Target, an acylphosphatase from Methanococcoides: MAGGCKRILVRGFVQGVGFRPFIYRIAKKYGLHGYVRNTGGRVEIVVEGNMSNIDRFLYDLNFKNPPRSKIDTVEVNGSINSNYRDFSILDSRSETTPDSIMI

Starting design, a 73-residue minibinder: SEKIEKLIEKILEKYLKKNGDGSNESLKKMFEEVLKEVIKEGGFSEDEAEDESKRQYYFIIFLRARDKFLAKQ

Computed backbone of the complex, before any changes:
């Protein structure tokens, strides 16, 4: 309830290596809502929920990533709460196909 | 632990003043550099820095200190 929202952009070798399923798992582990998707060669993550759990999510993101992934940079910015009801893996920036083809 | 927490905050603030706000820098790299300085200052041993529970706790302190610094800019 008393929480926040962060938008996270990850650069590196993070597509095709189990990275989005990994993000889904740790978001669920910490009870966070939002989404993950591929965007312009990066991975975009939005997490909303308890700030302490967002911090724990960020630890796992940086130190528990899949062995075949390689993170070069992680950009973290505050975002406005959007009251996400769950955590979803979204389509890769499909401009003509919104949420209906994800998950 | 309060002593170590304050040391992390001090070293991070010094790092960020010297190197900019760090918004596009690898958080892992930045944390590891801060941790090296904490060990150098005698805040804890290398064995303690490898303890997963302590690393997670100190990383959270590091993130909160970073957020405080950025909120002041």
């Amino acid at each position: 309830m008393a929480g926040g929202c962060k938008r996270i952009l990850v650069r590196g070798f993070v597509q095709g290596v189990g990275f989005r399923p990994f993000i889904y798992r740790i978001a669920k582990k910490y009870g966070l809502h939002g989404y993950v998707r591929n965007t312009g060669g990066r991975v975009e993550i939005v997490v909303e929920g308890n700030m302490s759990n967002i911090d724990r999510f960020l630890y796992d993101l940086n130190f528990k990533n899949p062995p075949r992934s390689k993170i070069d940079t992680v950009e973290v910015n505050g975002s406005i709460n959007s009251n996400y009801r769950d955590f979803s893996i979204l389509d890769s920036r499909s401009e003509t196909t919104p949420d209906s083809i994800m998950i | 632990s309060e002593k170590i927490e304050k040391l992390i905050e001090k070293i991070l603030e010094k790092y960020l003043k010297k190197n900019g706000d760090g918004s596009n820098e690898s958080l892992k790299k930045m944390f590891e550099e801060v941790l090296k300085e904490v060990i150098k200052e005698g805040g804890f041993s290398e064995d303690e820095a490898e303890d997963e529970s302590k690393r997670q706790y100190y990383f959270i302190i590091f993130l909160r200190a970073r957020d405080k610094f950025l909120a002041k800019q």

The site on the target comprised a helical face bearing Asp55, Leu58, Tyr59, Asn62 and Phe63, and an adjacent strand running from Ile71 to Asn77. Initially, the binder's fourth helix lay against that face, while its second helix touched target Phe63 and Val74. All structures and binding outcomes described here were computed, and none was measured.

The first step combined N24R, E25V and S26N, and came out far ahead in the prediction. These binder loop positions had only grazed the target strand. Now Val25 formed a backbone-to-backbone hydrogen bond with target Val74, Asn26 hydrogen-bonded to the backbone of target Ile71 and Asp72, and Arg24 packed against target Thr73 and, despite their like charge, Arg11. Anchoring the loop probably explained the gain, though no substitution was tested alone. All three entered the parent sequence, the best design so far.

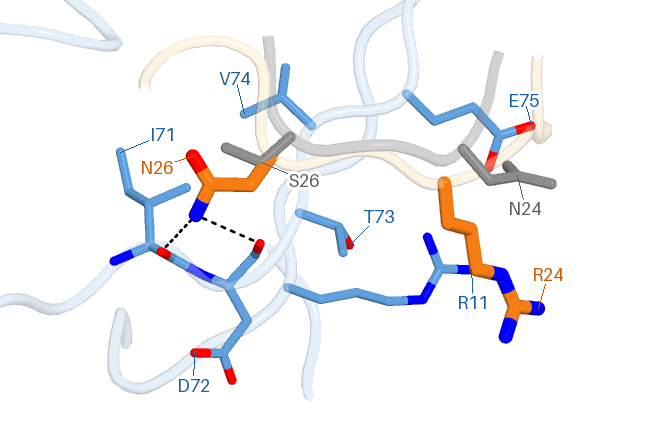
S26N and N24R beside target Arg11 and Ile71 to Glu75, with old side chains in gray, new ones in orange and target residues in blue. The close-ups each come from a single predicted structure, whose polar contacts are dashed; the text counts only contacts that most of the models share.

With N26D and R55Y, the prediction fell behind the parent sequence. Binder Asp26 lost the backbone hydrogen bonds, plausibly because a carboxylate cannot donate them as an amide does. Binder Tyr55 packed against target Tyr59 and Phe63, but binder Phe31 and Glu52 lost their hold on those rings.

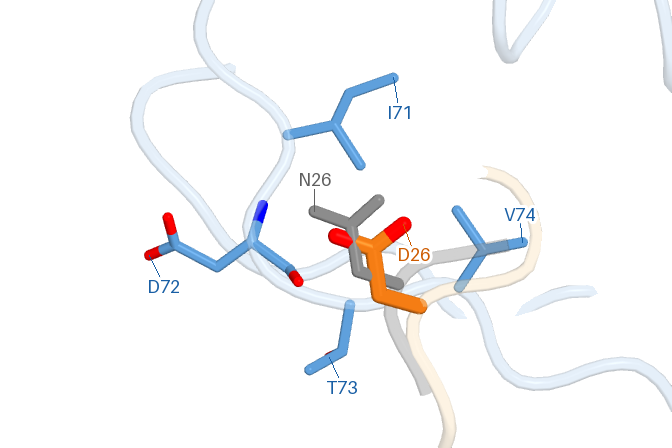
N26D beside target Ile71 to Val74.

Q56D, F59L and R64F together came out far behind, and the model could not place the binder reliably. In the parent sequence, Gln56 had rested on target Tyr59, Phe59 had packed against target Leu58, Tyr59 and Phe63, and Arg64 had paired with target Asp55. Which change mattered most was unresolved.

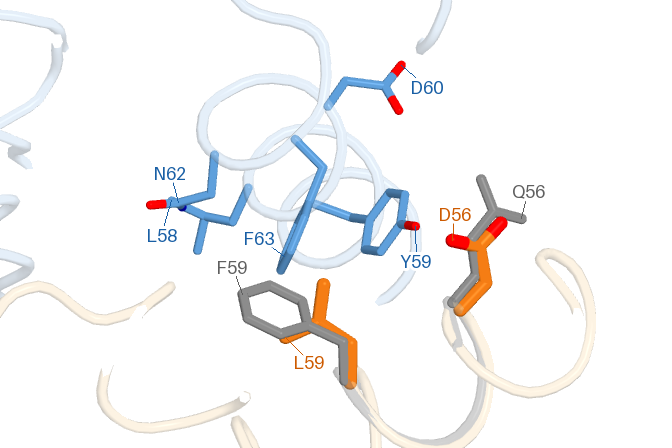
Q56D and F59L, laid onto the earlier design's pose, near target Leu58, Tyr59 and Phe63.

The next step, L27I with F59V, also finished far behind in the prediction. Binder Ile27 kept contact with target Val74 and added Asn62, but Val59 no longer reached target Leu58, and binder Leu63 slipped off target Asp55. Valine was probably too small to fill this hydrophobic patch.

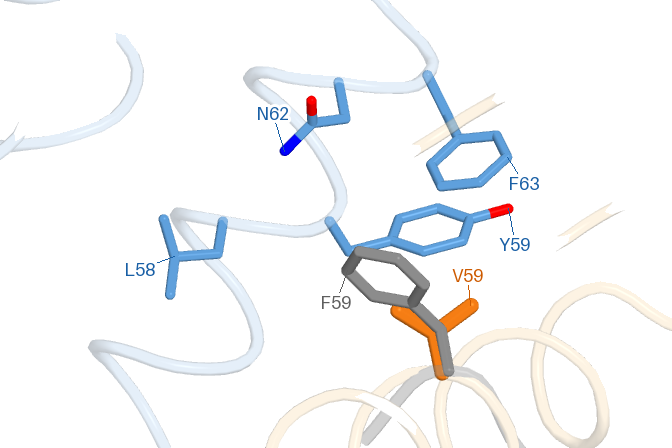
F59V among target Leu58, Tyr59, Asn62 and Phe63.

Combining L27F, R55A and F59E put the design far behind, without a credible modelled complex. Binder Leu27 had touched target Val74, whereas Arg55 had contributed little contact. Replacing the Phe59 ring with a charge on a hydrophobic surface was a likely, though unproven, cause.

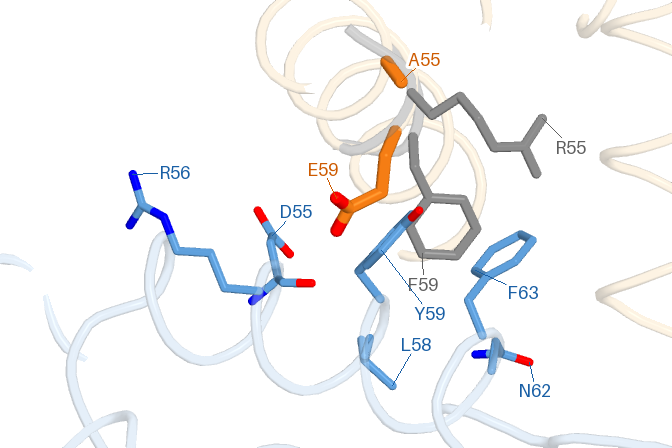
F59E and R55A, laid onto the earlier design's pose, near target Leu58, Tyr59 and Phe63.

S23Y, N26Y and R55W came out far behind in the prediction. Binder Tyr23 only skimmed the strand, and Trp55 packed against target Tyr59 and Phe63. Tyr26 lay on target Asp72 and Thr73 without the asparagine's hydrogen bonds, and binder Arg24 lost its contacts. Added aromatic packing apparently could not replace the loop's polar attachment.

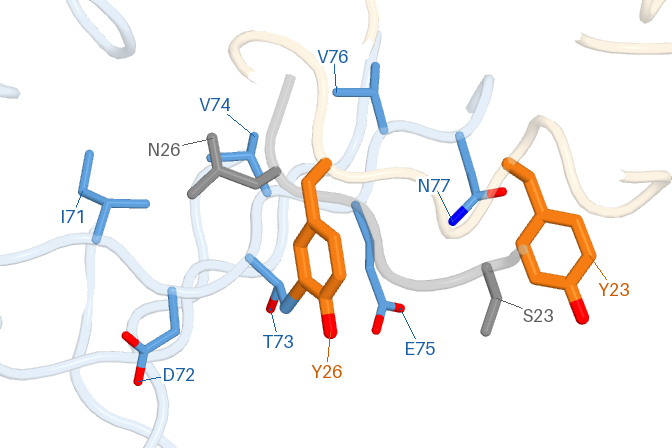
N26Y and S23Y along target Ile71 to Asn77.

R24H with E52A left the prediction about level, and the parent sequence stood. Binder His24 exchanged target Arg11 and Thr73 for a hydrogen bond to Glu75. Ala52 gave up the glutamate's hydrogen bond to target Tyr59 and its salt bridge to Lys64, suggesting that both were dispensable or compensated.

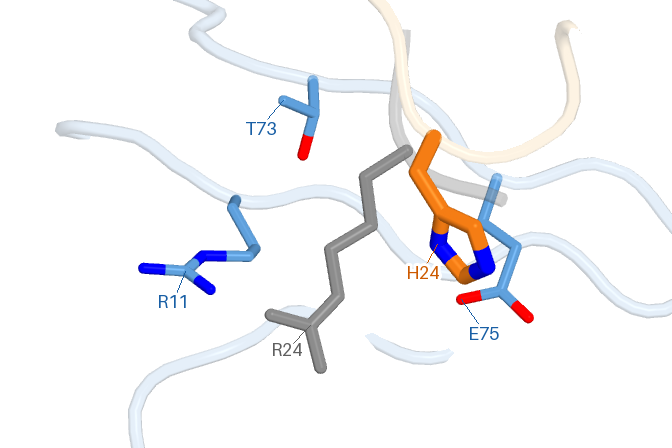
R24H near target Arg11, Thr73 and Glu75.

V25S and R55M likewise made little predicted difference. Binder Ser25 preserved the bond to target Val74, which needed only main-chain atoms, and Met55, like the arginine before it, scarcely touched target Tyr59.

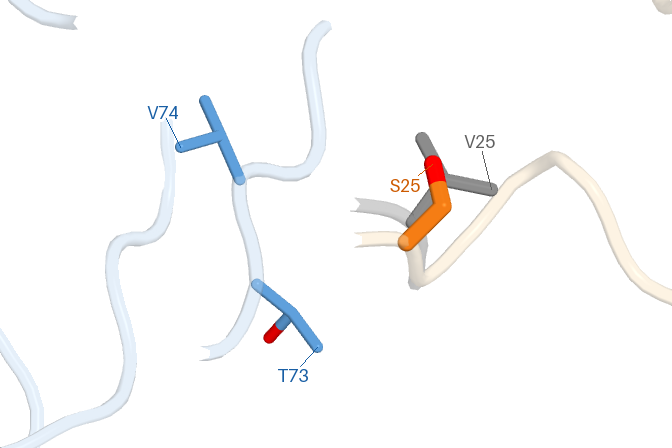
V25S beside target Thr73 and Val74.

A step pairing L27M with R64Q came out roughly even. Binder Met27 packed against target Asn62 instead of Val74. Gln64 lost the salt bridge to target Asp55 and the hydrogen bond to Ser52, perhaps offset by a new bond from binder Arg66 to the backbone of target Val76.

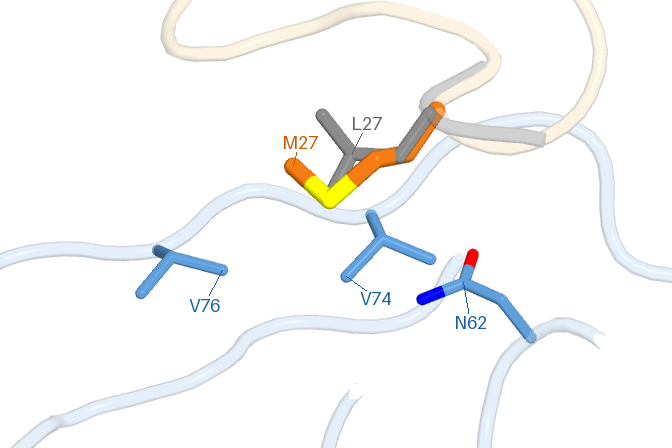
L27M near target Asn62, Val74 and Val76.

The prediction hardly moved with V25Q and I60Y. Binder Gln25 again kept the backbone bond to target Val74, and Tyr60 extended the isoleucine's packing on target Asp55 to Arg56. Binder Arg24 lost its packing, with no evident net cost.

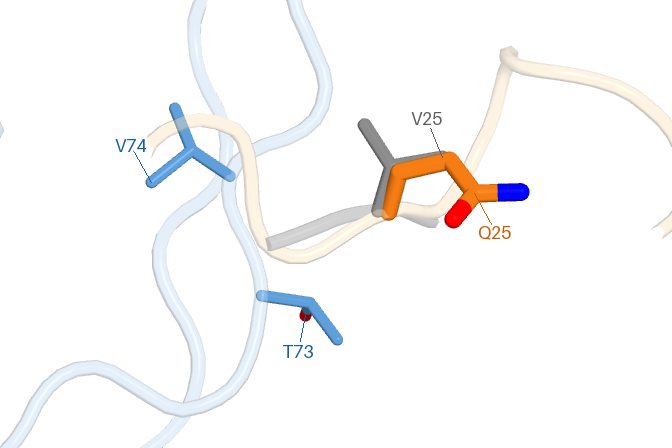
V25Q beside target Thr73 and Val74.

S23R with Q56M came out ahead in the prediction, and both were carried forward. Binder Arg23 made only glancing contact along the strand. Met56 retained the glutamine's packing on target Tyr59 and added Arg56. A flexible, nonpolar side chain may have suited the ring and the arginine's aliphatic stem, although the substitutions were not separated.

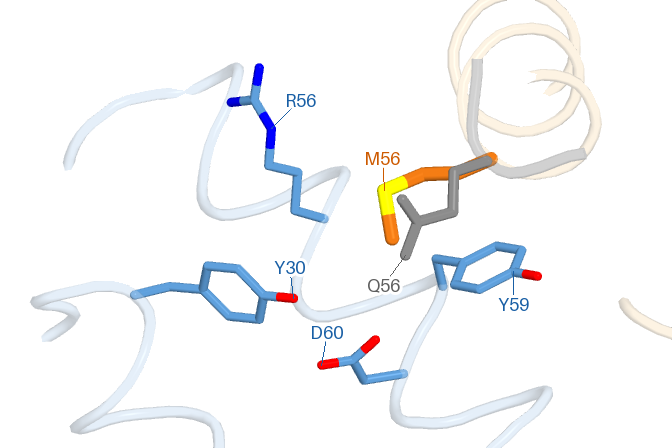
Q56M near target Arg56 and Tyr59.

K28M, R55E and R64H fell far behind the new parent sequence, yielding no dependable pose. Binder Lys28 had packed against target Phe63, and Arg64 had paired with target Asp55. Since replacements at binder positions 55 and 64 had been tolerated before, the loss of Lys28 or the combined loss of positive charge near an acidic surface may have been responsible.

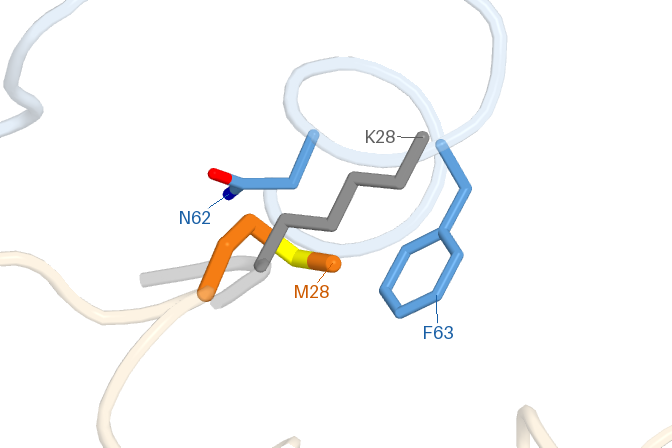
K28M beside target Asn62 and Phe63.

For R23Q, N26E and E52Y, the predicted outcome was again far behind. Binder Tyr52 traded the salt bridge to target Lys64 for packing and a hydrogen bond to Asp60. Meanwhile, binder Gln23 drifted out of contact, Glu26 lacked the asparagine's backbone bonds, and Val25 lost its bond to target Val74. Release of the loop seemed the likeliest explanation.

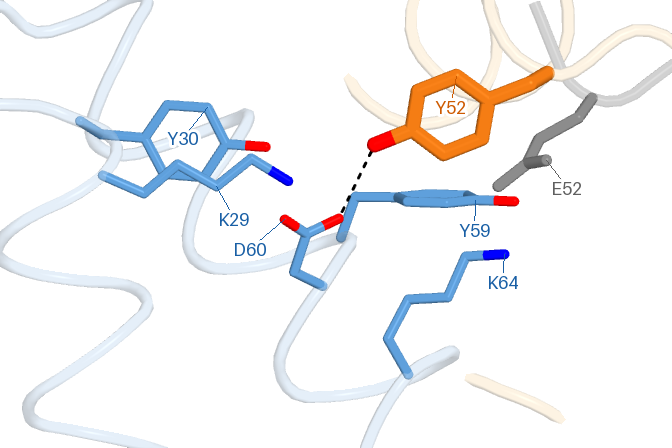
E52Y near target Tyr59, Asp60 and Lys64.

L27Q and S45K came out level with the parent sequence and were not retained. Binder Gln27 still packed against target Val74 and added a hydrogen bond to Asn62, while binder Arg23 gained one to target Asn77. Position 45 of the binder stayed clear of the target.

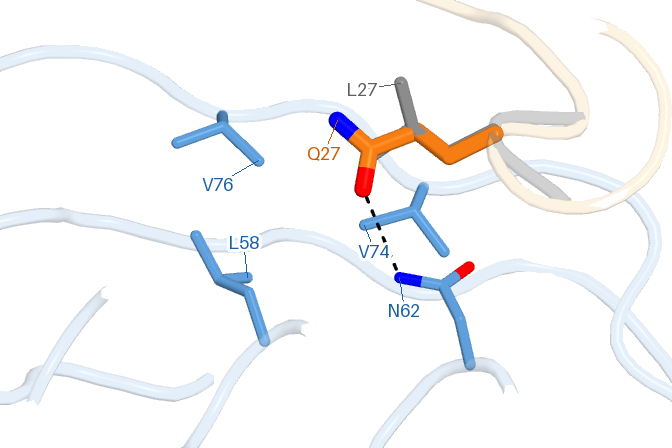
L27Q near target Asn62 and Val74.

Introducing R24E and M56P left the prediction essentially unchanged. Binder Glu24 turned the like-charge pairing with target Arg11 into a salt bridge and hydrogen-bonded to Thr73, but sat close to the similarly charged Glu75. Pro56 kept target Tyr59 and lost Arg56, and binder Glu52 lost its salt bridge, so gains and losses may have cancelled.

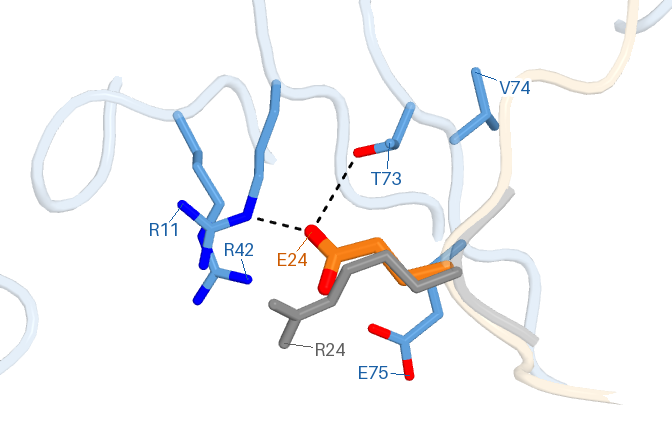
R24E among target Arg11, Thr73 and Glu75.

L27Q, this time with I60A, came out ahead in the prediction, and both joined the parent sequence. Binder Gln27 again bonded to target Asn62, and Ala60 still touched target Asp55. Binder Arg55 gained packing and a hydrogen bond with target Tyr59, and Arg66 bonded to the backbone of target Val76. Because L27Q had brought no gain alongside S45K, the smaller alanine may have helped by letting the helix settle.

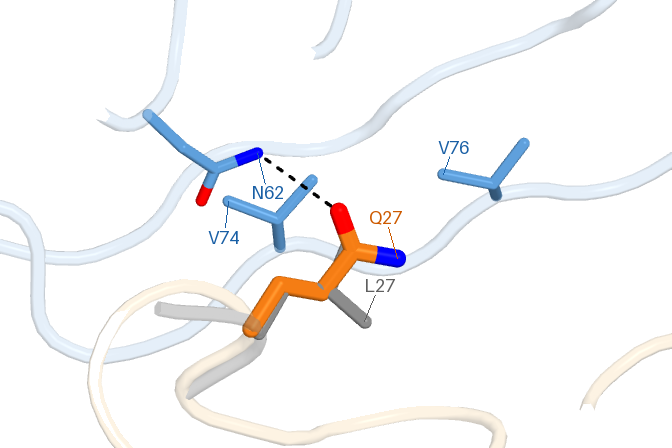
L27Q near target Asn62, Val74 and Val76.

R24N with the reversion Q27L came out about even. Binder Asn24 left target Arg11 and hydrogen-bonded to Thr73, while Leu27 kept target Val74 but lost the bond to Asn62. This again suggested that the Gln27 hydrogen bond mattered little by itself.

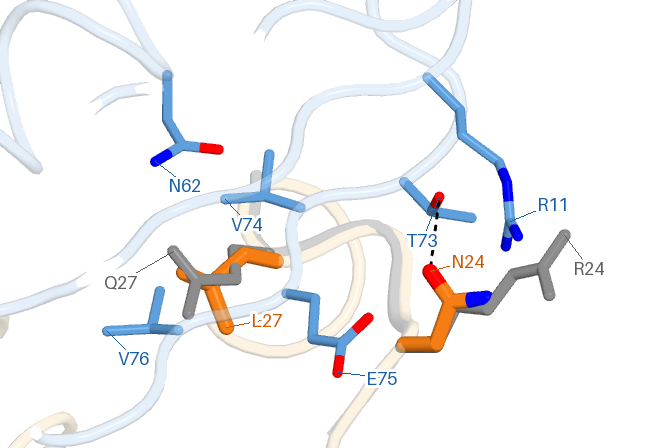
R24N and Q27L near target Arg11, Asn62, Thr73 and Val74.

M56T and D67Q landed far behind in the prediction. Binder Thr56 still packed against target Arg56 and Tyr59, and Gln67 replaced a marginal contact with target Lys6 by packing and a backbone hydrogen bond at Val76. Binder Arg24 lost its contacts, but a similar loss had been tolerated earlier, so the contacts did not explain the size of the drop.

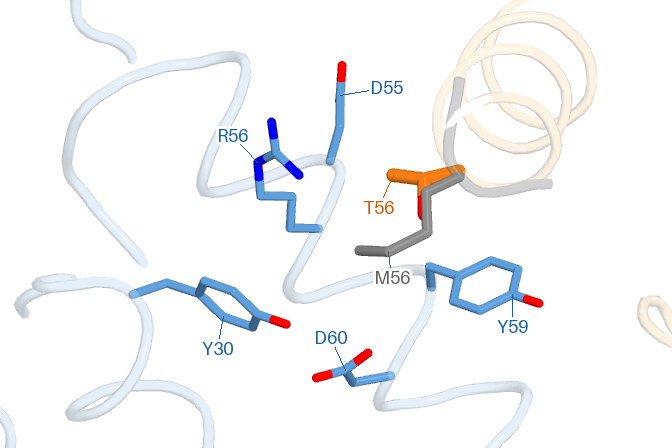
M56T near target Arg56 and Tyr59.

The best design overall carried S23R, N24R, E25V, S26N, L27Q, Q56M and I60A. It came out far ahead of the starting design in the prediction, with a confidently modelled interface.

Final design: SEKIEKLIEKILEKYLKKNGDGRRVNQKKMFEEVLKEVIKEGGFSEDEAEDESKRMYYFAIFLRARDKFLAKQ

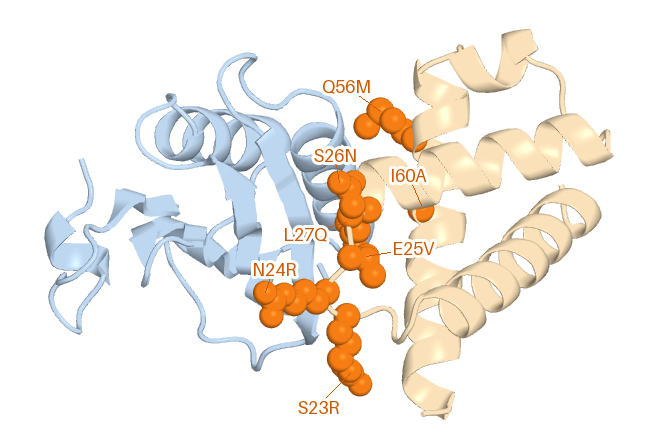
The final complex, with the target in pale blue, the binder in pale orange and side chains that differ from the start as orange spheres.

Taken together, the predictions favored a binder that held both the target's helical face and its strand. On the face, they favored a large aromatic side chain, Phe59, against target Leu58, Tyr59 and Phe63, flanked by binder Lys28, Phe31 and Leu63. The best design also placed methionine at binder position 56 and alanine at 60, though both positions accepted other residues. On the strand, the predictions favored a backbone bond from binder position 25 to target Val74, which valine, serine and glutamine all supported, and a short amide, Asn26, bonding to the backbone around target Asp72.

Binder positions 24 and 27 were permissive, and the salt bridges from Glu52 and Arg64 could each be lost without a clear predicted penalty. The changes to avoid, with the caveat that each was tested alongside others, were smaller or charged residues at binder position 59, acidic or bulky residues at 26, and the removal of several positive charges at once.